User: What chemical problem does this site pose for an antibody?

Model: The target, a CHC2 zinc finger domain-containing protein from Pseudonocardiaceae, mixes arginines and aromatic rings with stretches rich in proline and glycine. A binder must cover the nonpolar parts without burying charges or backbone groups that lack a partner. All structures and outcomes here are computed predictions, untested by experiment.

User: Here are the sequences, numbered sequentially along each chain.

Target: MAPPPPGSPESRDIVDLVGRYTSLVPAGPGAWRGTCPVCGSSAFRVRLFYGTFHCFGCGVAGDGDAFLAAVGLCS

Starting antibody Fv: VH: DVQLVESGGGLVQPGGSRKLSCAASGFTFSNYDMHWVRQAPEMGLEWVAYISSLGQVTYYGDTVKGRFTISRDNPKNTLFLQMTSLRSEDTAMYYCAREGDSGYPHEYEMDYWGQGTSVTVSS VL: NIMLTQSPSSLAVSAGERVTMSCKSTQSLFYEKYKINFLAWYQQKPGQSPKLLIYWASTRDSGVPDRFTGSGSGTDFTLTINSVQPEDLAVYYCHQDYYEPTFGGGTKLEIK

What does heavy S102H + light Y98R + light E100M do?

Model: It is expected to give a weaker binder than the start. Neither design has a reliable pose, so contacts cannot explain these CDR-H3 and CDR-L3 changes. The start remains the running best.

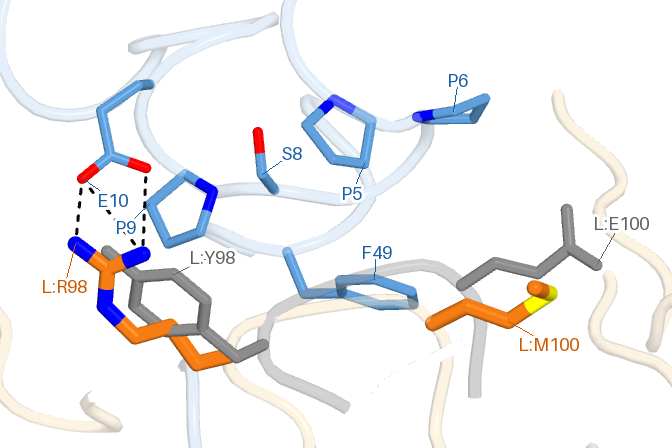
Light Y98R + light E100M near target P6, P9 and F49, with old side chains gray, new ones orange and target residues blue. Dashes in these pictures mark polar contacts in a single prediction; the description keeps to bonds found in a majority of the models.

User: And light I36T?

Model: Again the prediction is a weaker binder. CDR-L1 trades a nonpolar side chain for a small polar one, but the pose is still too uncertain to interpret.

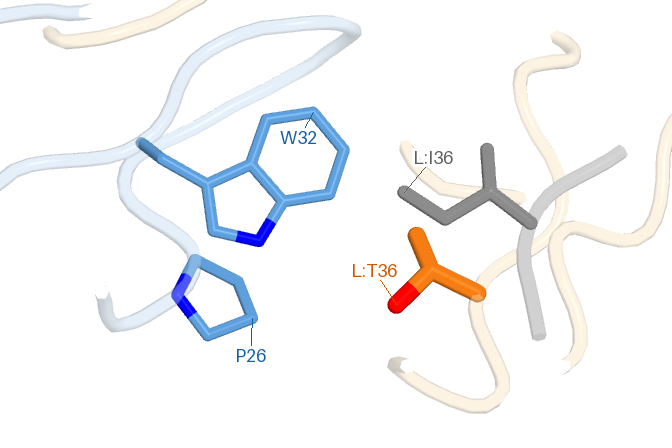
Light I36T with target P26 and W32.

User: What about heavy Y50Q + heavy Y59H + light Y34L?

Model: This is expected to be a weaker binder. Tyrosines leave CDR-H2 and CDR-L1, with no dependable pose to show what that costs.

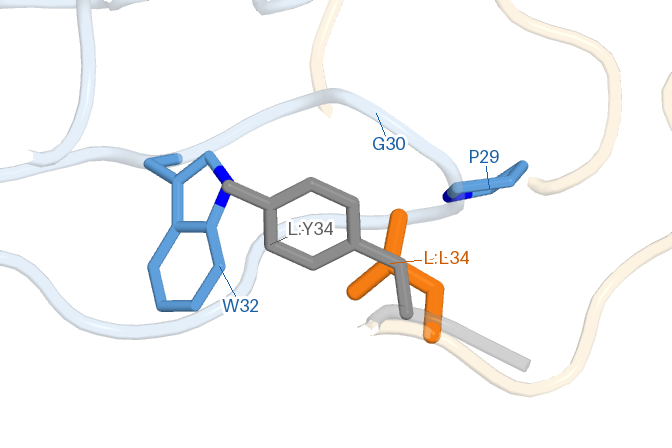
Light Y34L near target P29, G30 and W32, with the old binder laid onto the new pose.

User: How does heavy S53P + heavy Q56R + heavy E109V fare?

Model: A weaker binder is expected. These CDR-H2 and CDR-H3 substitutions make the antibody more positive, but its placement stays unresolved, so the cause is unknown.

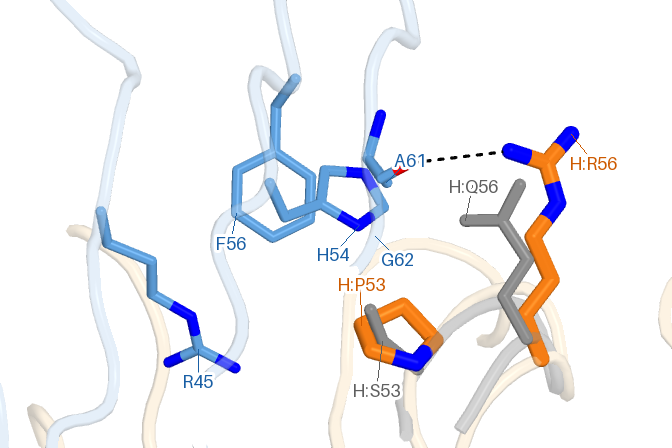
Heavy S53P + heavy Q56R near target R45, H54 and A61.

User: And heavy D101Y + heavy G103V + light F38E?

Model: This is expected to be a much stronger binder, and it becomes the running best. A credible pose emerges. In CDR-H3, heavy Y101 rests against target R45 and F56, and heavy V103 against target A43 and F56. In CDR-L1, light E38 hydrogen-bonds to the backbone of target G30. Added nonpolar surface and a polar anchor plausibly settle the complex, though this step cannot divide the credit.

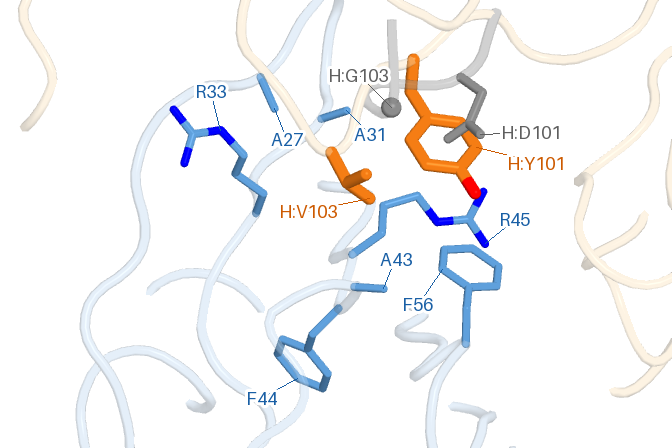
Heavy D101Y + heavy G103V with target A43, R45 and F56.

User: What happens with heavy D33N + heavy S53Y + light Y98L on top of that?

Model: It is expected to be a weaker binder, so the running best stands. In CDR-H1, heavy D33 forms a salt bridge with target R45, whereas neutral asparagine only grazes target R47. In CDR-H2, heavy S53 gives up its hydrogen bond to target H54 for tyrosine packing against H54, F56 and A61, and neighbouring heavy L54 and Q56 lose contacts. Light L98 keeps target P6 but loses L48. The missing polar bonds may outweigh the new packing.

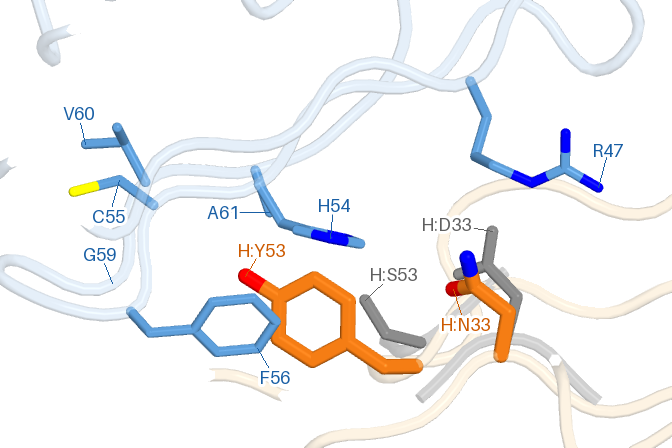
Heavy D33N + heavy S53Y near target R47, H54, F56 and A61.

User: What does light E100P do?

Model: The expectation is a weaker binder. Either residue at this CDR-L3 position lies against target F49, and light Y99 even gains target P9, so contacts do not explain the decline. Proline may constrain the loop unfavorably.

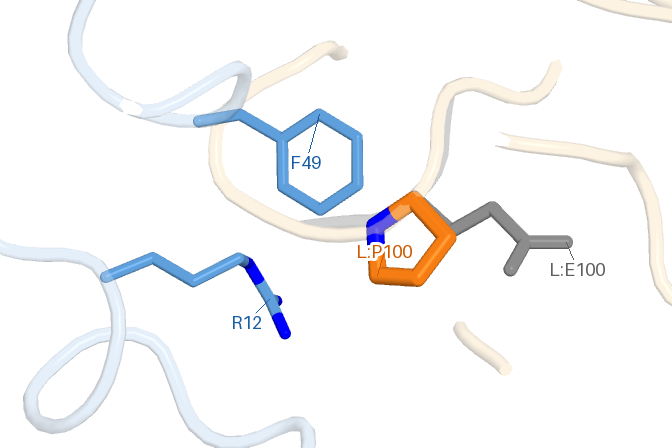
Light E100P with target R12 and F49.

User: And heavy Y50D + heavy S102N + light E38N?

Model: A much weaker binder is expected, and the pose becomes unreliable. In the running best, heavy Y50 in CDR-H2 packs against the target's own Y50 and hydrogen-bonds to target T52. Heavy S102 pairs backbone to backbone with target A27, and light E38 holds target G30. Shortening heavy Y50 and light E38 could break their contacts, but no substitution is isolated.

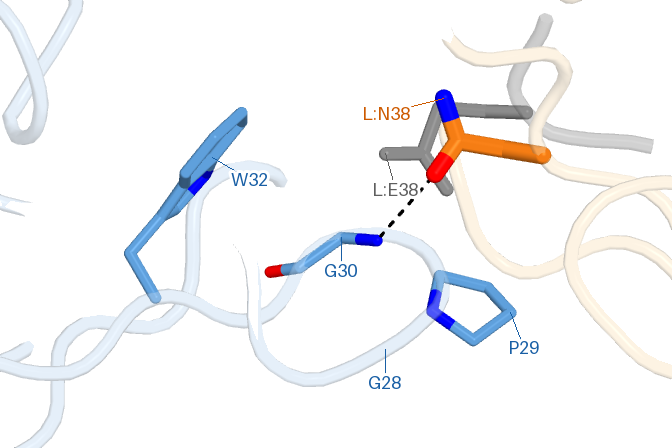
Light E38N near target G28, P29, G30 and W32.

User: How about heavy P105R + light Y34N + light D97T?

Model: This too is expected to be a much weaker binder, with no trustworthy pose. It removes the ring of light Y34 from target V15, P26 and W32, and the CDR-L3 salt bridge between light D97 and target R47. It also puts a positive charge where heavy P105 brushes target R33. Any of these could contribute.

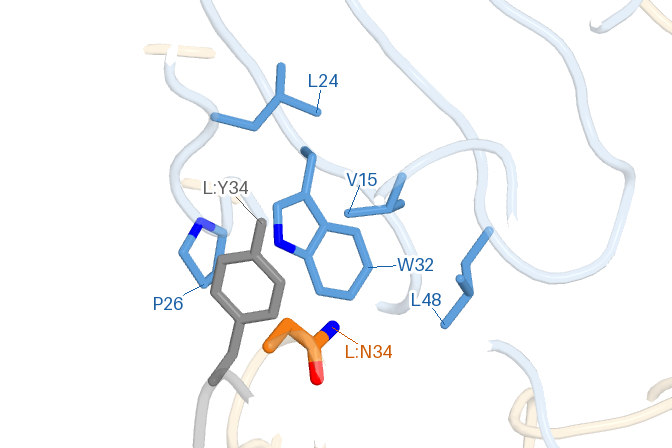
Light Y34N near target V15, P26 and W32, with the variant laid onto the earlier design's pose.

User: What about heavy H35W?

Model: It is expected to bind about as well as the running best and is not carried forward. The CDR-H1 histidine sits against target Y50, which tryptophan hardly reaches, while heavy Q56 picks up target G62. The larger ring brings no evident benefit.

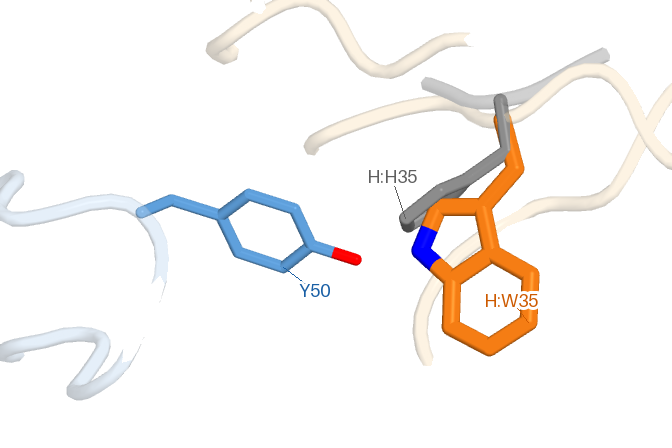
Heavy H35W with target Y50.

User: And heavy Y50K?

Model: On its own, this is expected to make a much weaker binder. The pose loses its definition once the tyrosine that meets target Y50 and T52 is gone. Lysine has no ring and brings positive charge near target R47, either of which could hurt.

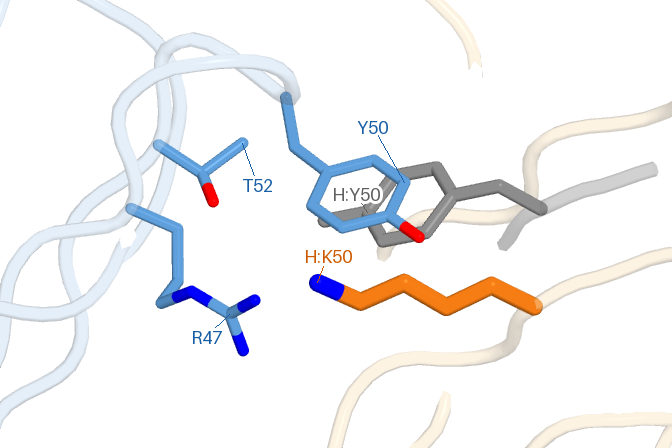
Heavy Y50K with target R47, Y50 and T52.

User: What does light Y98L do alone?

Model: It is expected to be a stronger binder and becomes the running best. Leucine keeps target P6 and gives up L48. Meanwhile light Y31 gains target G7, light K33 hydrogen-bonds to the backbone of target S11, and heavy Q56 reaches target G62. The smaller side chain may let CDR-L1 settle closer. This suggests that the heavy substitutions caused the decline when it came with heavy D33N + heavy S53Y.

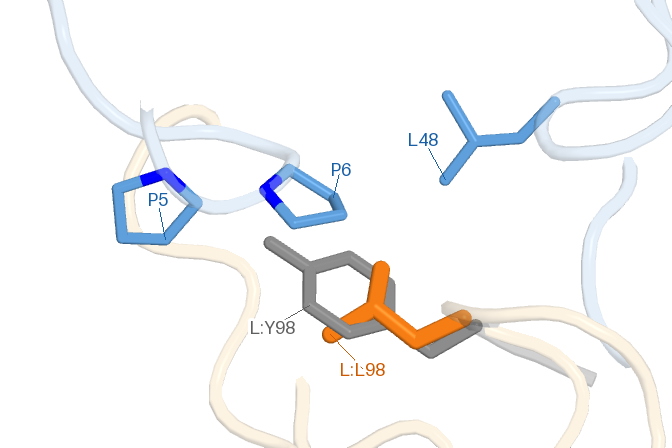
Light Y98L with target P5, P6 and L48.

User: And heavy S52D + heavy S53P + heavy Y108D?

Model: No real change in binding is expected, so the running best stays. The aspartates make no lasting target contact, but replace residues that hardly touch it. Heavy P53 swaps serine's hydrogen bonds to target R45 and H54 for packing against R45 and F56. Heavy L54 and Q56 let go of target A61, while heavy D33 gains a salt bridge to target R47 and heavy Y104 meets target F56. Gains and losses appear to cancel.

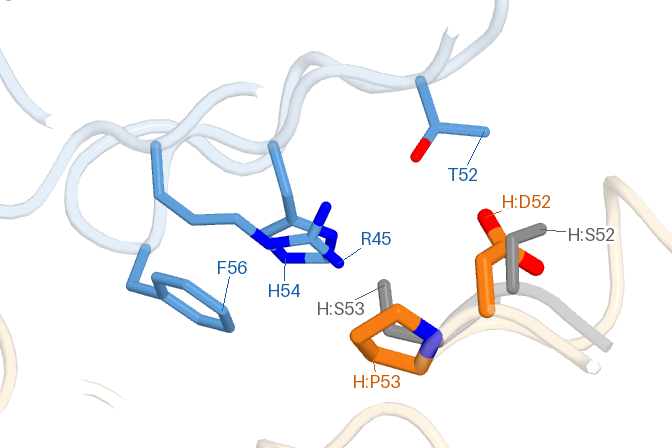
Heavy S52D + heavy S53P near target R45, T52, H54 and F56.

User: How does heavy E99D + heavy S102G + heavy E109G fare?

Model: A stronger binder is expected, making this the running best. In CDR-H3, the shorter heavy D99 keeps the salt bridge to target R47, though not the packing against it. Heavy G102 makes a backbone hydrogen bond to target R33, replacing serine's bond to A27. Heavy G109 skims target P29, where glutamate has no steady partner. Heavy Y101 gains target G28 and exchanges packing on R45 for a backbone hydrogen bond to it. The glycines may let the loop refit, but the three substitutions cannot be judged separately.

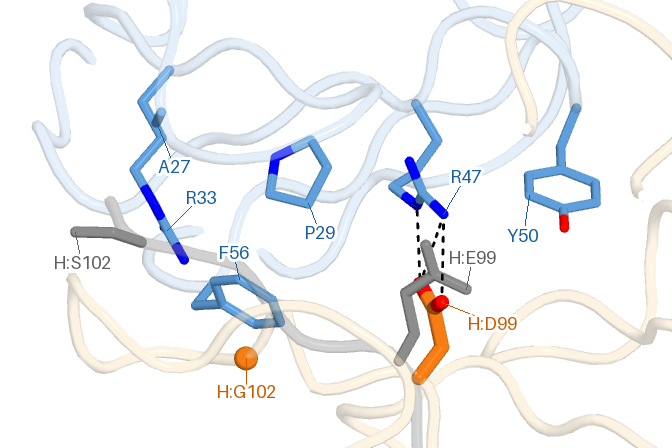
Heavy E99D + heavy S102G with target A27, R33 and R47.

User: What about heavy Y50I + light Y55F + light Y99R?

Model: That is expected to be a much weaker binder. Heavy I50 still touches target Y50 but cannot hydrogen-bond to T52. Light F55, in the framework, retains the packing on target G28 and P29. Light R99 abandons target P6 and merely brushes F49, and light Y31 loses target P6 and G7. The changes at heavy 50 and light 99 look the likelier causes.

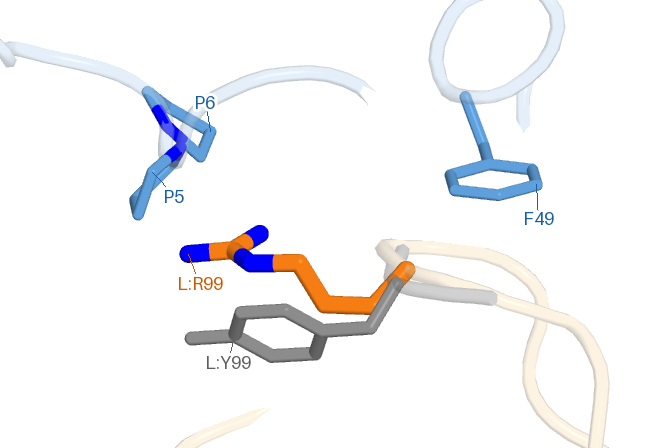
Light Y99R with target P5, P6 and F49.

User: And light Y31E?

Model: The prediction is a much weaker binder. This CDR-L1 tyrosine nestles among target P6, G7, W32 and L48 and hydrogen-bonds to target D13. Glutamate holds none of these, and light Y99 also loses target P6. A carboxylate probably suits neither the nonpolar surroundings nor the neighbouring acid.

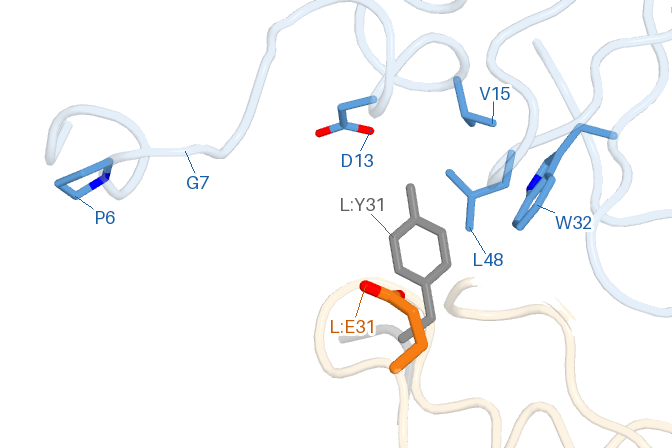
Light Y31E with target P6, G7, D13, W32 and L48.

User: What does heavy Y50T do?

Model: It is expected to be a weaker binder. Threonine still meets target Y50, but the hydrogen bond to target T52 disappears. As with isoleucine, contact survives without that bond, suggesting that tyrosine's value lies in a broad ring carrying a hydroxyl far enough to reach.

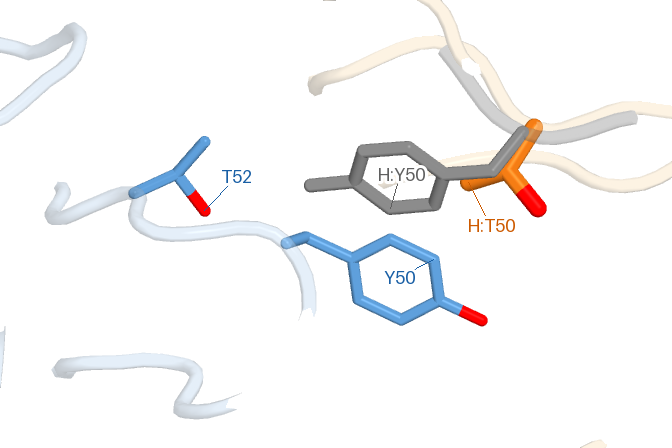
Heavy Y50T with target Y50 and T52.

User: And light Y31Q + light Y34I + light D97Q?

Model: A much weaker binder is expected, and the pose shifts. Light Q31 and I34 move to the stretch around target P29, leaving the W32 patch that the tyrosines cover. Light Q97 trades the salt bridge with target R47 for a hydrogen bond to target Y50. Heavy D33 picks up target R47, but heavy Y50 loses target T52. The new contacts apparently cannot replace the old anchors.

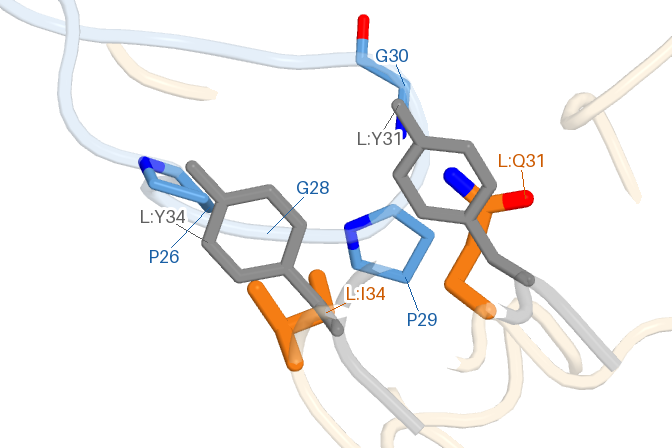
Light Y31Q + light Y34I near target P26, G28 and P29, with the old binder laid onto the new pose.

User: Which design is best overall?

Model: It is the one carrying heavy E99D + D101Y + S102G + G103V + E109G and light F38E + Y98L. It is expected to be a much stronger binder than the start, and its interface is predicted with confidence.

Final design: VH: DVQLVESGGGLVQPGGSRKLSCAASGFTFSNYDMHWVRQAPEMGLEWVAYISSLGQVTYYGDTVKGRFTISRDNPKNTLFLQMTSLRSEDTAMYYCARDGYGVYPHEYGMDYWGQGTSVTVSS VL: NIMLTQSPSSLAVSAGERVTMSCKSTQSLFYEKYKINELAWYQQKPGQSPKLLIYWASTRDSGVPDRFTGSGSGTDFTLTINSVQPEDLAVYYCHQDLYEPTFGGGTKLEIK

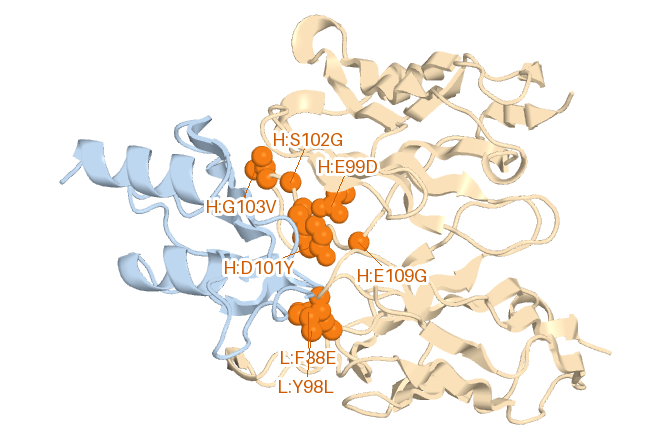
The final complex, target pale blue and binder pale orange, with side chains that differ from the start as orange spheres.

User: So what does this target want from a binder?

Model: The predictions favor tyrosine at light 31, covering target P6, W32 and L48 while bonding to D13, and at heavy 50, spanning target Y50 and T52. Single substitutions support both, as they do leucine over tyrosine at light 98.

With less direct support, they favor aromatic residues at light 34 against target P26 and W32, and at light 99 against target P6. Acids suit the target's arginines, with heavy D33 facing R45, and heavy D99 and light D97 facing R47, while light E38 meets the backbone of target G30. In CDR-H3, they favor heavy Y101 along target G28 and P29, nonpolar heavy V103 against target F56, and heavy G102 bonding through its backbone to target R33.

They disfavor an acid at light 31, charged or short side chains at heavy 50, proline at light 100, and combinations that strip away the aromatic contacts or the acids paired with arginines.